# Shaping a minibinder against an isomerase metal-binding domain

A methionine sits on one of the target's helices, at the end of a hydrophobic strip of valines and leucine, with loops nearby that offer phenylalanines, a proline and several arginines. The target is the mycothiol-dependent maleylpyruvate isomerase metal-binding domain-containing protein from Actinomycetota.

Target sequence: MDADAVRDAITNERMSLCDLLEELDDAEWATPSLCAGWTVKDVVAHLTTTTRTTVLDMVAGMARARGDFHRMTDRRARTRARRSTPADLIAQLRGSATSPRRMPGSGPLDPLVDLLVHGQDIARPLHRDRPLPAGPAVAALTYVAGNRFYDAPARLADLHLVATDVDWTSGSGQEISGAAGDLLLIATGRPAGLAGLSGPGTDVLTARMQGPAPRPGR

Our 67-residue minibinder meets it with two helices, and starts as: MTPKEILDERMADMLEIVAELGRRAAAPDADSPASRAERARLEAKLYRMYHAYFRYWMENRQDEPRP

Modelled complex:
């Protein structure tokens, strides 16, 4: 995807997610997400920080967290969630829909991956259908599959991934196939994606994923 | 030096830049063109240091290759 297409996809994902969030009741906002230890509200609060974090914020937060990026991200998300209403968070996310700002140190595709994956972290526990747009899904899968930030190369080693709803494949070895959304979840370490996948690679991946859930902010 | 020791040393260096930015912003000459120019230079330096720090952290993580 070119830079304009990535920007448009990010805007569209922010706006689409806001539309979903406006439908949620208080119980849904309090529902545990696919991110261990985070409610739906915590995930949304995290998404509002990605356009609002400065280098100074990162240095201070990392120092306080003793260099633990995930602890820093968790603290920021929980603090913002406690200080904001759902309406506040929706307004912040919608107001920044076109913002080109991203987390310091991140690349241009990282906000798109963040929105697609966290959109699933919200929608799946709520049993709400949120299909991934095809172009963005392909871009996100390609980016994540080779990206050590998500631990994806090690997780996906010796597997042949085949998407059934978009034109995408990756790797070699035992086959695992299914929808791009399910593949993106397993590529980012979310076991919830396994239920929709088929092939001999599912047993291999199930064994690899018998560890802690993905840390917040991935 | 271990990756953790290198990361700790780089964080300490960045925190010194943050402290210097704070001292210059509170000084009587904070509004002078010279002070504004020097703070801009330090902010650019901090930005570059942070990106190098994060890249090093990503390349030297001790995460397990298996889930």
């Amino acid at each position: 995807m070119d830079a304009d297409a990535v920007r448009d996809a990010i805007t569209n994902e922010r706006m689409s997610l806001c539309d979903l969030l406006e439908e949620l009741d208080d119980a849904e906002w309090a529902t545990p997400s696919l991110c261990a230890g985070w409610t739906v509200k915590d995930v949304v609060a995290h998404l509002t920080t990605t356009t609002r974090t400065t280098v100074l914020d990162m240095v201070a937060g990392m120092a306080r967290a003793r260099g633990d990026f995930h602890r820093m991200t968790d603290r920021r998300a929980r603090t913002r969630a406690r200080r904001s209403t759902p309406a506040d968070l929706i307004a912040q996310l919608r107001g920044s829909a076109t913002s080109p700002r991203r987390m310091p140190g991140s690349g241009p595709l990282d906000p798109l991956v963040d929105l697609l994956v966290h959109g699933q972290d919200i929608a799946r526990p709520l049993h709400r259908d949120r299909p991934l747009p095809a172009g963005p899904a392909v871009a996100a899968l390609t980016y994540v599959a080779g990206n050590r930030f998500y631990d994806a190369p090690a997780r996906l080693a010796d597997l042949h991934l085949v998407a059934t709803d978009v034109d995408w494949t990756s790797g070699s070895g035992q086959e695992i196939s299914g929808a791009a959304g399910d593949l993106l979840l397993i590529a980012t370490g979310r076991p919830a994606g396994l239920a929709g996948l088929s092939g001999p690679g599912t047993d291999v991946l199930t064994a690899r994923m018998q560890g802690p859930a993905p840390r917040p902010g991935r | 030096m271990t990756p953790k020791e290198i990361l700790d040393e780089r964080m300490a260096d960045m925190l010194e830049i943050v402290a210097e930015l704070g001292r210059r912003a509170a000084a009587p000459d904070a509004d002078s063109p010279a002070s504004r120019a020097e703070r801009a230079r330090l902010e650019a330096k901090l930005y570059r240091m942070y990106h190098a720090y994060f890249r090093y952290w990503m390349e030297n993580r001790q995460d397990e290759p298996r889930p």

Nothing here is measured at the bench: every structure and every outcome is computed. Each mutant is made from the incumbent, the best design so far, and compared with it.

## The hydrophobic strip

How does tryptophan in place of the binder's Tyr50 change binding? It boosts predicted binding greatly. From helix 2, the tyrosine rests against the target's Val55, Met58, Val59 and Pro104, and hydrogen-bonds to the backbone of Pro104. Tryptophan keeps all of this and also reaches the methionine we began with, Met62. The pose shifts, bringing binder Trp57 against Met62 and binder Leu21 against target Leu56. The larger ring probably fills the space better while still offering a hydrogen-bond donor. This mutant becomes the incumbent.

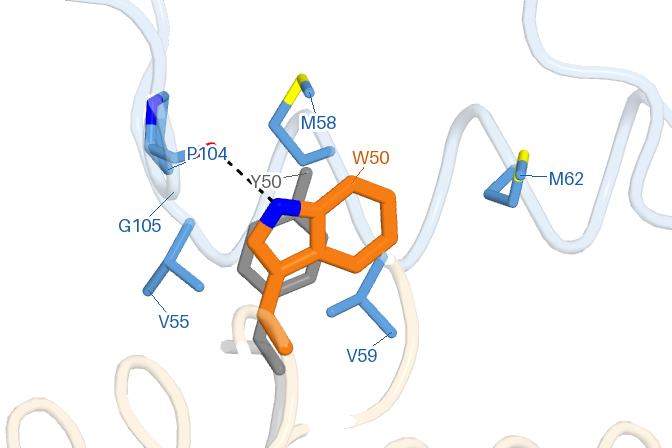
Tryptophan in place of Tyr50, with the old side chain gray, the new one orange, and target residues including Met58, Met62 and Pro104 blue. Only one of the repeated predictions is pictured each time, with dashes for its possible hydrogen bonds; a bond that most other predictions lack is treated as absent in the text.

Is it neutral to put valine in place of the binder's Leu46 and leucine in place of Trp50? No, it is predicted to be very detrimental. Leu46, on helix 2, spans the target's Val55, Leu56 and Val59, whereas valine reaches only Val55. Leucine at 50 gives up target Val55, Met62 and the hydrogen bond to Pro104, and the pose shifts. Hydrophobic character without reach seems insufficient, though we cannot divide the blame. The incumbent stays.

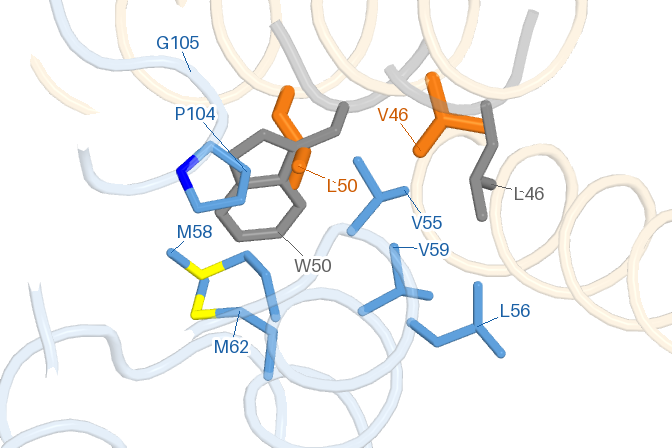
Leucine in place of Trp50 and valine in place of Leu46, beside target Val55, Leu56, Val59, Met62 and Pro104.

Imagine the incumbent with valine in place of Leu15 and phenylalanine in place of Tyr53. How would its affinity compare? It is predicted to be lower, so neither is kept. Leu15, on helix 1, lies against the target's Val59 and Ala63, which the shorter valine only grazes. Position 53, on helix 2, meets target Met62 with either ring. Binder Trp57 also loses Met62 and its hydrogen bond to the backbone of target Gly67, so the shorter side chain at 15 is only one possible cause.

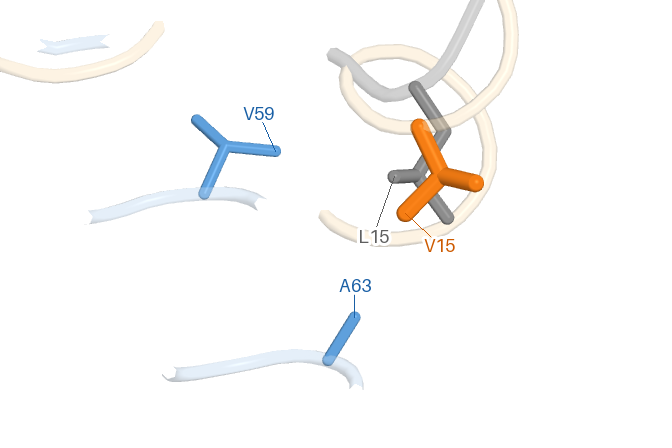
Valine in place of Leu15, facing target Val59 and Ala63.

## The far end of helix 2 and its neighbours

What should we expect from alanine in place of the binder's Arg61 and proline in place of Asp63? Predicted binding is comparable, and the incumbent stands. Arg61 forms a salt bridge with target Asp151 and hydrogen-bonds to the backbone of Arg148 and Phe149, while alanine makes no lasting contact. Position 63 hardly engages the target in either form. Perhaps those polar bonds are worth little in competition with water, or their loss is offset by removing a positive charge near target Arg218.

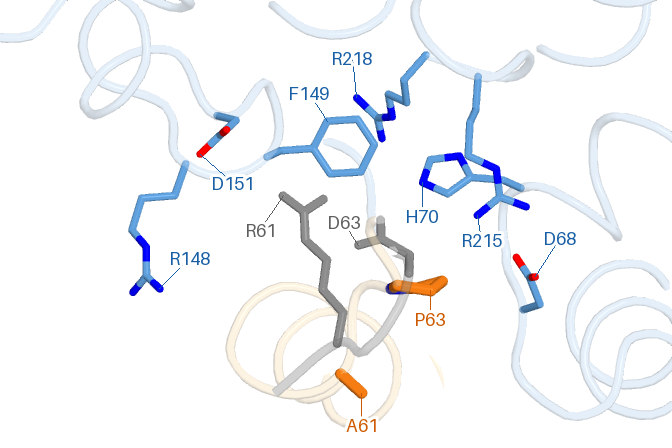
Alanine in place of Arg61 and proline in place of Asp63, near target Arg148, Phe149, Asp151 and Arg218.

What happens with arginine in place of the binder's Met11 and isoleucine in place of Phe54? Predicted binding erodes badly, and the mutant is dropped. Met11, on helix 1, covers the target's Met62 and Ala63; arginine keeps Met62 but trades Ala63 for Gly67. On helix 2, Phe54 meets the rings of target Phe69 and Phe149, whereas isoleucine touches Gly105. A charge beside a nonpolar surface could be costly, as could the lost aromatic contacts, and this pair cannot tell us which.

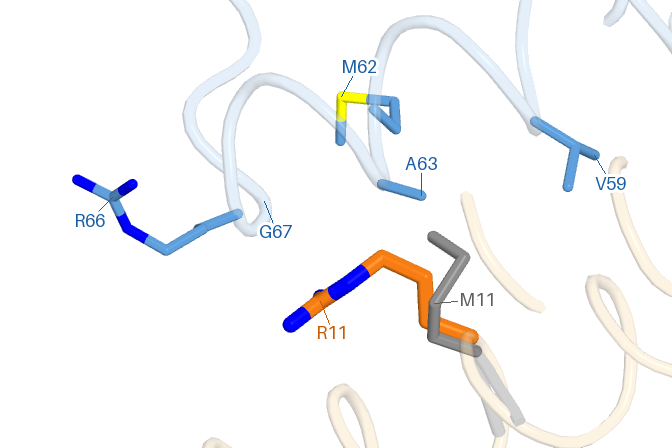
Arginine in place of Met11, near target Met62, Ala63 and Gly67.

Is valine in place of the binder's Met11, with phenylalanine in place of its Met58, a neutral change? No, the computed result is far worse, and we keep the incumbent. Valine holds target Ala63 but loses Met62. At binder position 58, on helix 2, phenylalanine lies against target Arg148 and Phe149, but the backbone hydrogen bond to Arg148 is gone. Too little reach at one position or too much bulk at the other may be responsible.

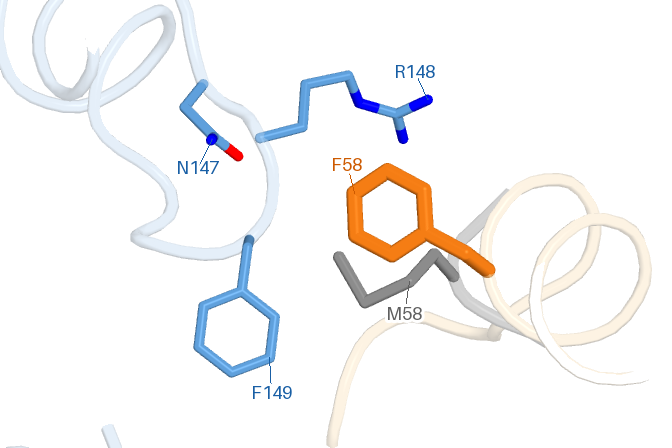
Phenylalanine in place of the binder's Met58, beside target Asn147, Arg148 and Phe149.

Suppose the only difference is tyrosine in place of the binder's Pro65. Where does affinity land? It is predicted to be roughly unchanged. At the tip of helix 2, proline has no persistent partner, while tyrosine leans on target Arg148. An extra contact at the rim evidently need not help, and the incumbent remains.

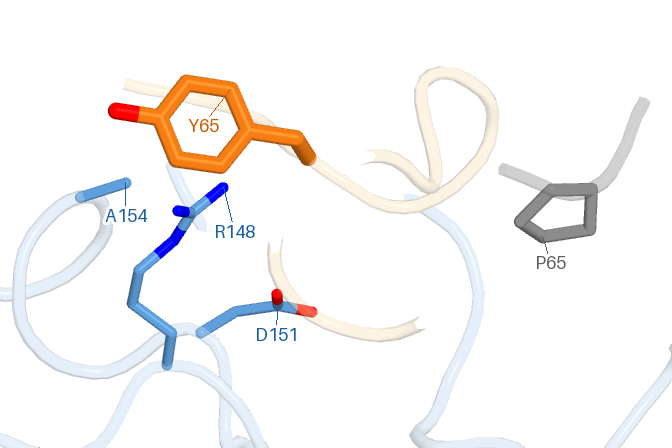
Tyrosine in place of Pro65 near target Arg148, Asp151 and Ala154, with the old binder laid onto the new pose.

## Along the face of helix 2

What is the expected outcome of aspartate in place of the binder's Leu46? Modelled binding is severely impaired, so leucine stays. Where leucine nestles among the target's Val55, Leu56 and Val59, aspartate scarcely reaches them, and the pose shifts. A short, charged side chain prefers water and finds no polar partner among these side chains. Because this substitution comes alone, it is good evidence that position 46 matters.

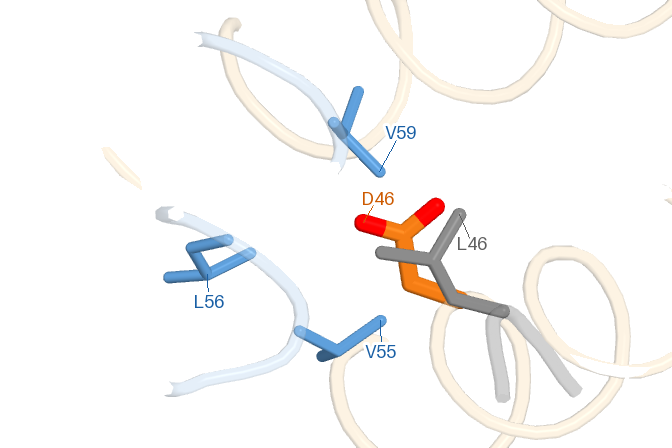
Aspartate in place of Leu46, facing target Val55, Leu56 and Val59.

How does binding respond to valine in place of the binder's Met58 and tyrosine in place of Pro65? It is predicted to improve, and both enter the incumbent. Valine keeps methionine's contact with target Phe149 and also fits against Arg148. Tyrosine, unlike the idle proline, lies on target Gly67 and Asp68 and makes a backbone hydrogen bond to Arg215. Binder Gln62 and Asp63 take up polar bonds to Arg148 as binder Arg61 lets go. Since tyrosine alone changes little, the gain presumably comes from valine or from the pair acting together.

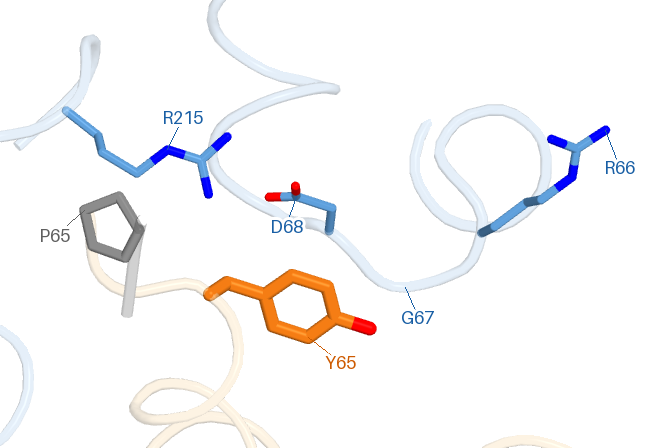
Tyrosine in place of Pro65 near target Gly67, Asp68 and Arg215, with the old binder laid onto the new pose.

## The flanks of the hydrophobic strip

Can we put tryptophan in place of the binder's Leu15 and leucine in place of Tyr47 without consequence? No, predicted binding suffers, and neither is retained. Tryptophan keeps target Val59 but exchanges Ala63 for Ala60. On helix 2, leucine keeps target Pro104 and adds Val55, but loses tyrosine's hydrogen bond to the backbone of Gly105. Either an awkwardly large ring or the missing bond might account for the decline.

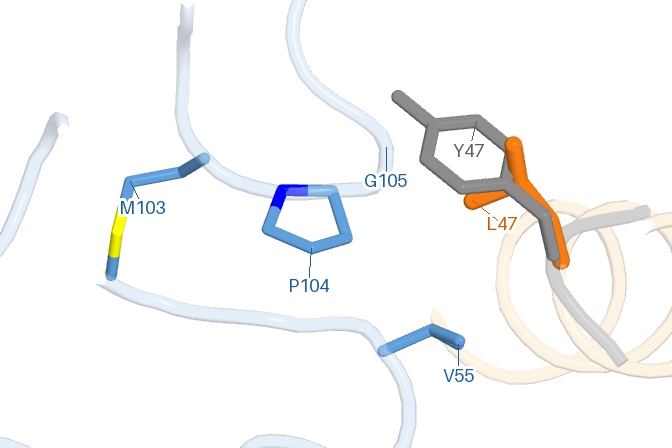
Leucine in place of Tyr47, beside target Val55, Pro104 and Gly105.

Picture histidine in place of the binder's Leu21 and threonine in place of His51. How does this version compare? Its predicted affinity is higher, and it becomes the incumbent. Position 21, on helix 1, touches target Leu56 before and after, just as position 51, on helix 2, keeps target Gly105. The contacts do not explain the gain, and neither substitution can claim it alone.

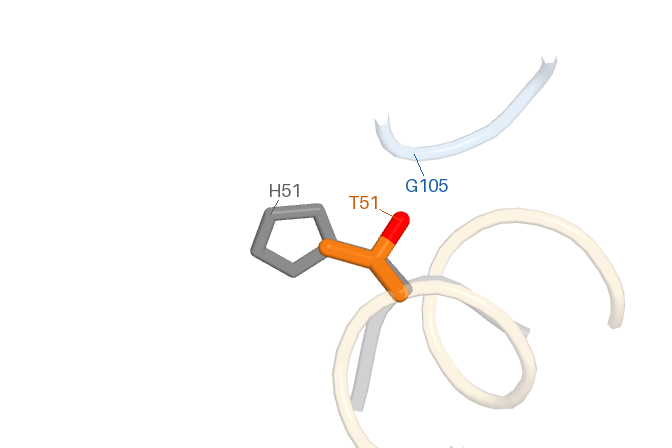
Threonine in place of His51, next to target Gly105.

## The aromatic contacts

What do we expect from isoleucine in place of the binder's Phe54, on its own? Predicted binding is comparable, and phenylalanine stays. Isoleucine holds target Phe69 and loses Phe149, which binder Val58 also covers. Think back to the mutant pairing this substitution with arginine at 11. Suspicion now falls on the arginine, although the surrounding binder has changed since then.

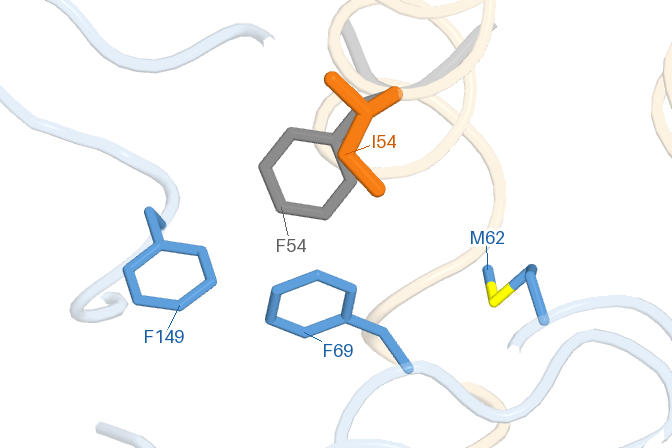
Isoleucine in place of Phe54, among target Met62, Phe69 and Phe149.

What do leucine in place of the binder's Met11 and glutamine in place of Trp50 do to binding? They are predicted to weaken it, so the incumbent holds. Leucine retains target Met62 but loses Ala63. Glutamine keeps the target's Met58 and Pro104, but gives up Val55, Val59, Met62 and the backbone hydrogen bond. Binder Leu46 also slips off target Leu56 and Val59. Thinner coverage of the strip is a plausible cause, though neither substitution is isolated.

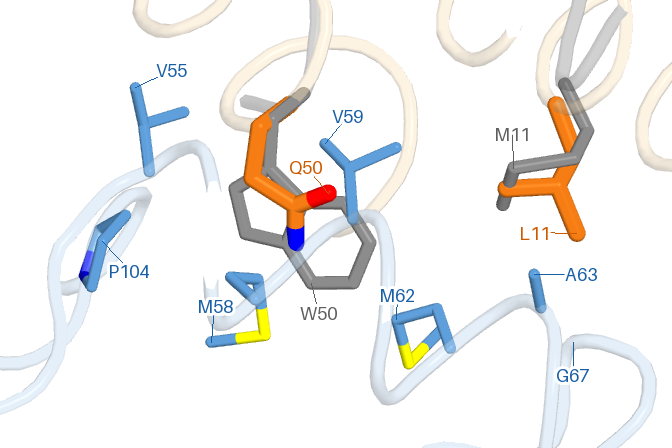
Glutamine in place of Trp50 and leucine in place of Met11, with target Val55, Val59, Met62, Ala63 and Pro104.

Is tyrosine in place of the binder's His21 neutral? Yes, by prediction it is, and histidine is retained. Either ring rests on target Leu56, so the larger one appears to find nothing more to hold.

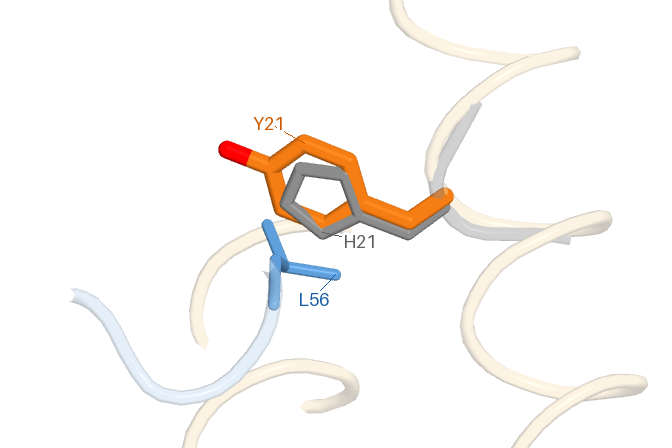
Tyrosine in place of His21, against target Leu56.

Imagine glutamate in place of the binder's Tyr47 and proline in place of Asp63. How would affinity compare? The computed answer is about the same, and neither is adopted. Tyrosine contacts the target's Val55, Pro104 and Gly105, with a hydrogen bond to the last, while glutamate merely brushes them. Proline forfeits the salt bridge to target Arg148, but binder Arg61 regains one with target Asp151, perhaps in compensation. This tolerance hints that tryptophan at 15 is the greater problem in its earlier pairing with leucine at 47.

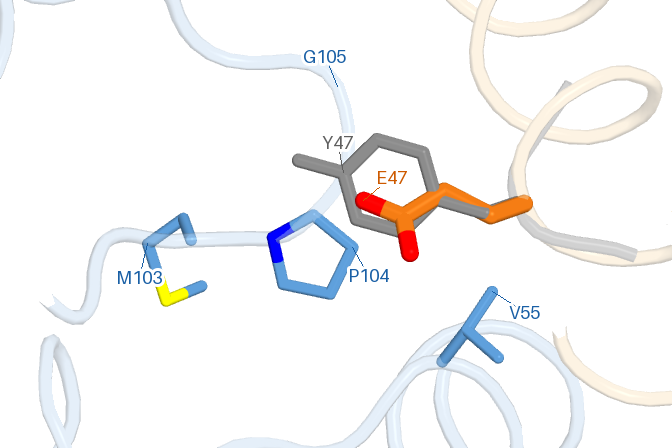
Glutamate in place of Tyr47, near target Val55, Pro104 and Gly105.

## The whole interface

The best design carries histidine in place of Leu21, tryptophan in place of Tyr50, threonine in place of His51, valine in place of Met58 and tyrosine in place of Pro65. It ranks far above the start, and its interface is predicted with confidence.

Its sequence: MTPKEILDERMADMLEIVAEHGRRAAAPDADSPASRAERARLEAKLYRMWTAYFRYWVENRQDEYRP

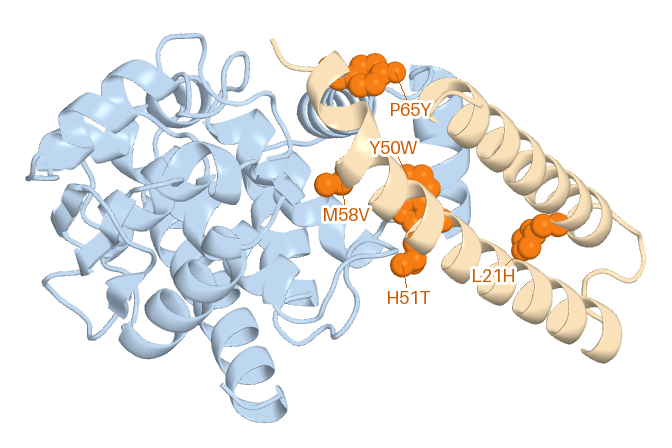
The final complex, with the target pale blue, the binder pale orange, and side chains that differ from the start as orange spheres.

So what does this target want from a binder? Above all, the predictions favor broad hydrophobic coverage of its helix from Val55 to Ala63. The clearest cases are tryptophan at binder position 50, which reaches target Met62 while bonding to the backbone of Pro104, and leucine at binder position 46. On the weaker evidence of paired substitutions, they favor methionine at 11 and leucine at 15, a compact valine at 58 together with tyrosine at 65, and histidine at 21 together with threonine at 51.

The predictions are more forgiving elsewhere on the binder. Position 54 accepts isoleucine and 21 accepts tyrosine, while the polar contacts of 47, 61 and 63 appear replaceable. What they suggest avoiding is charge against the hydrophobic strip, at 46 and probably 11, smaller side chains at 11, 15, 46 or 50, and possibly bulky rings at 15 and 58.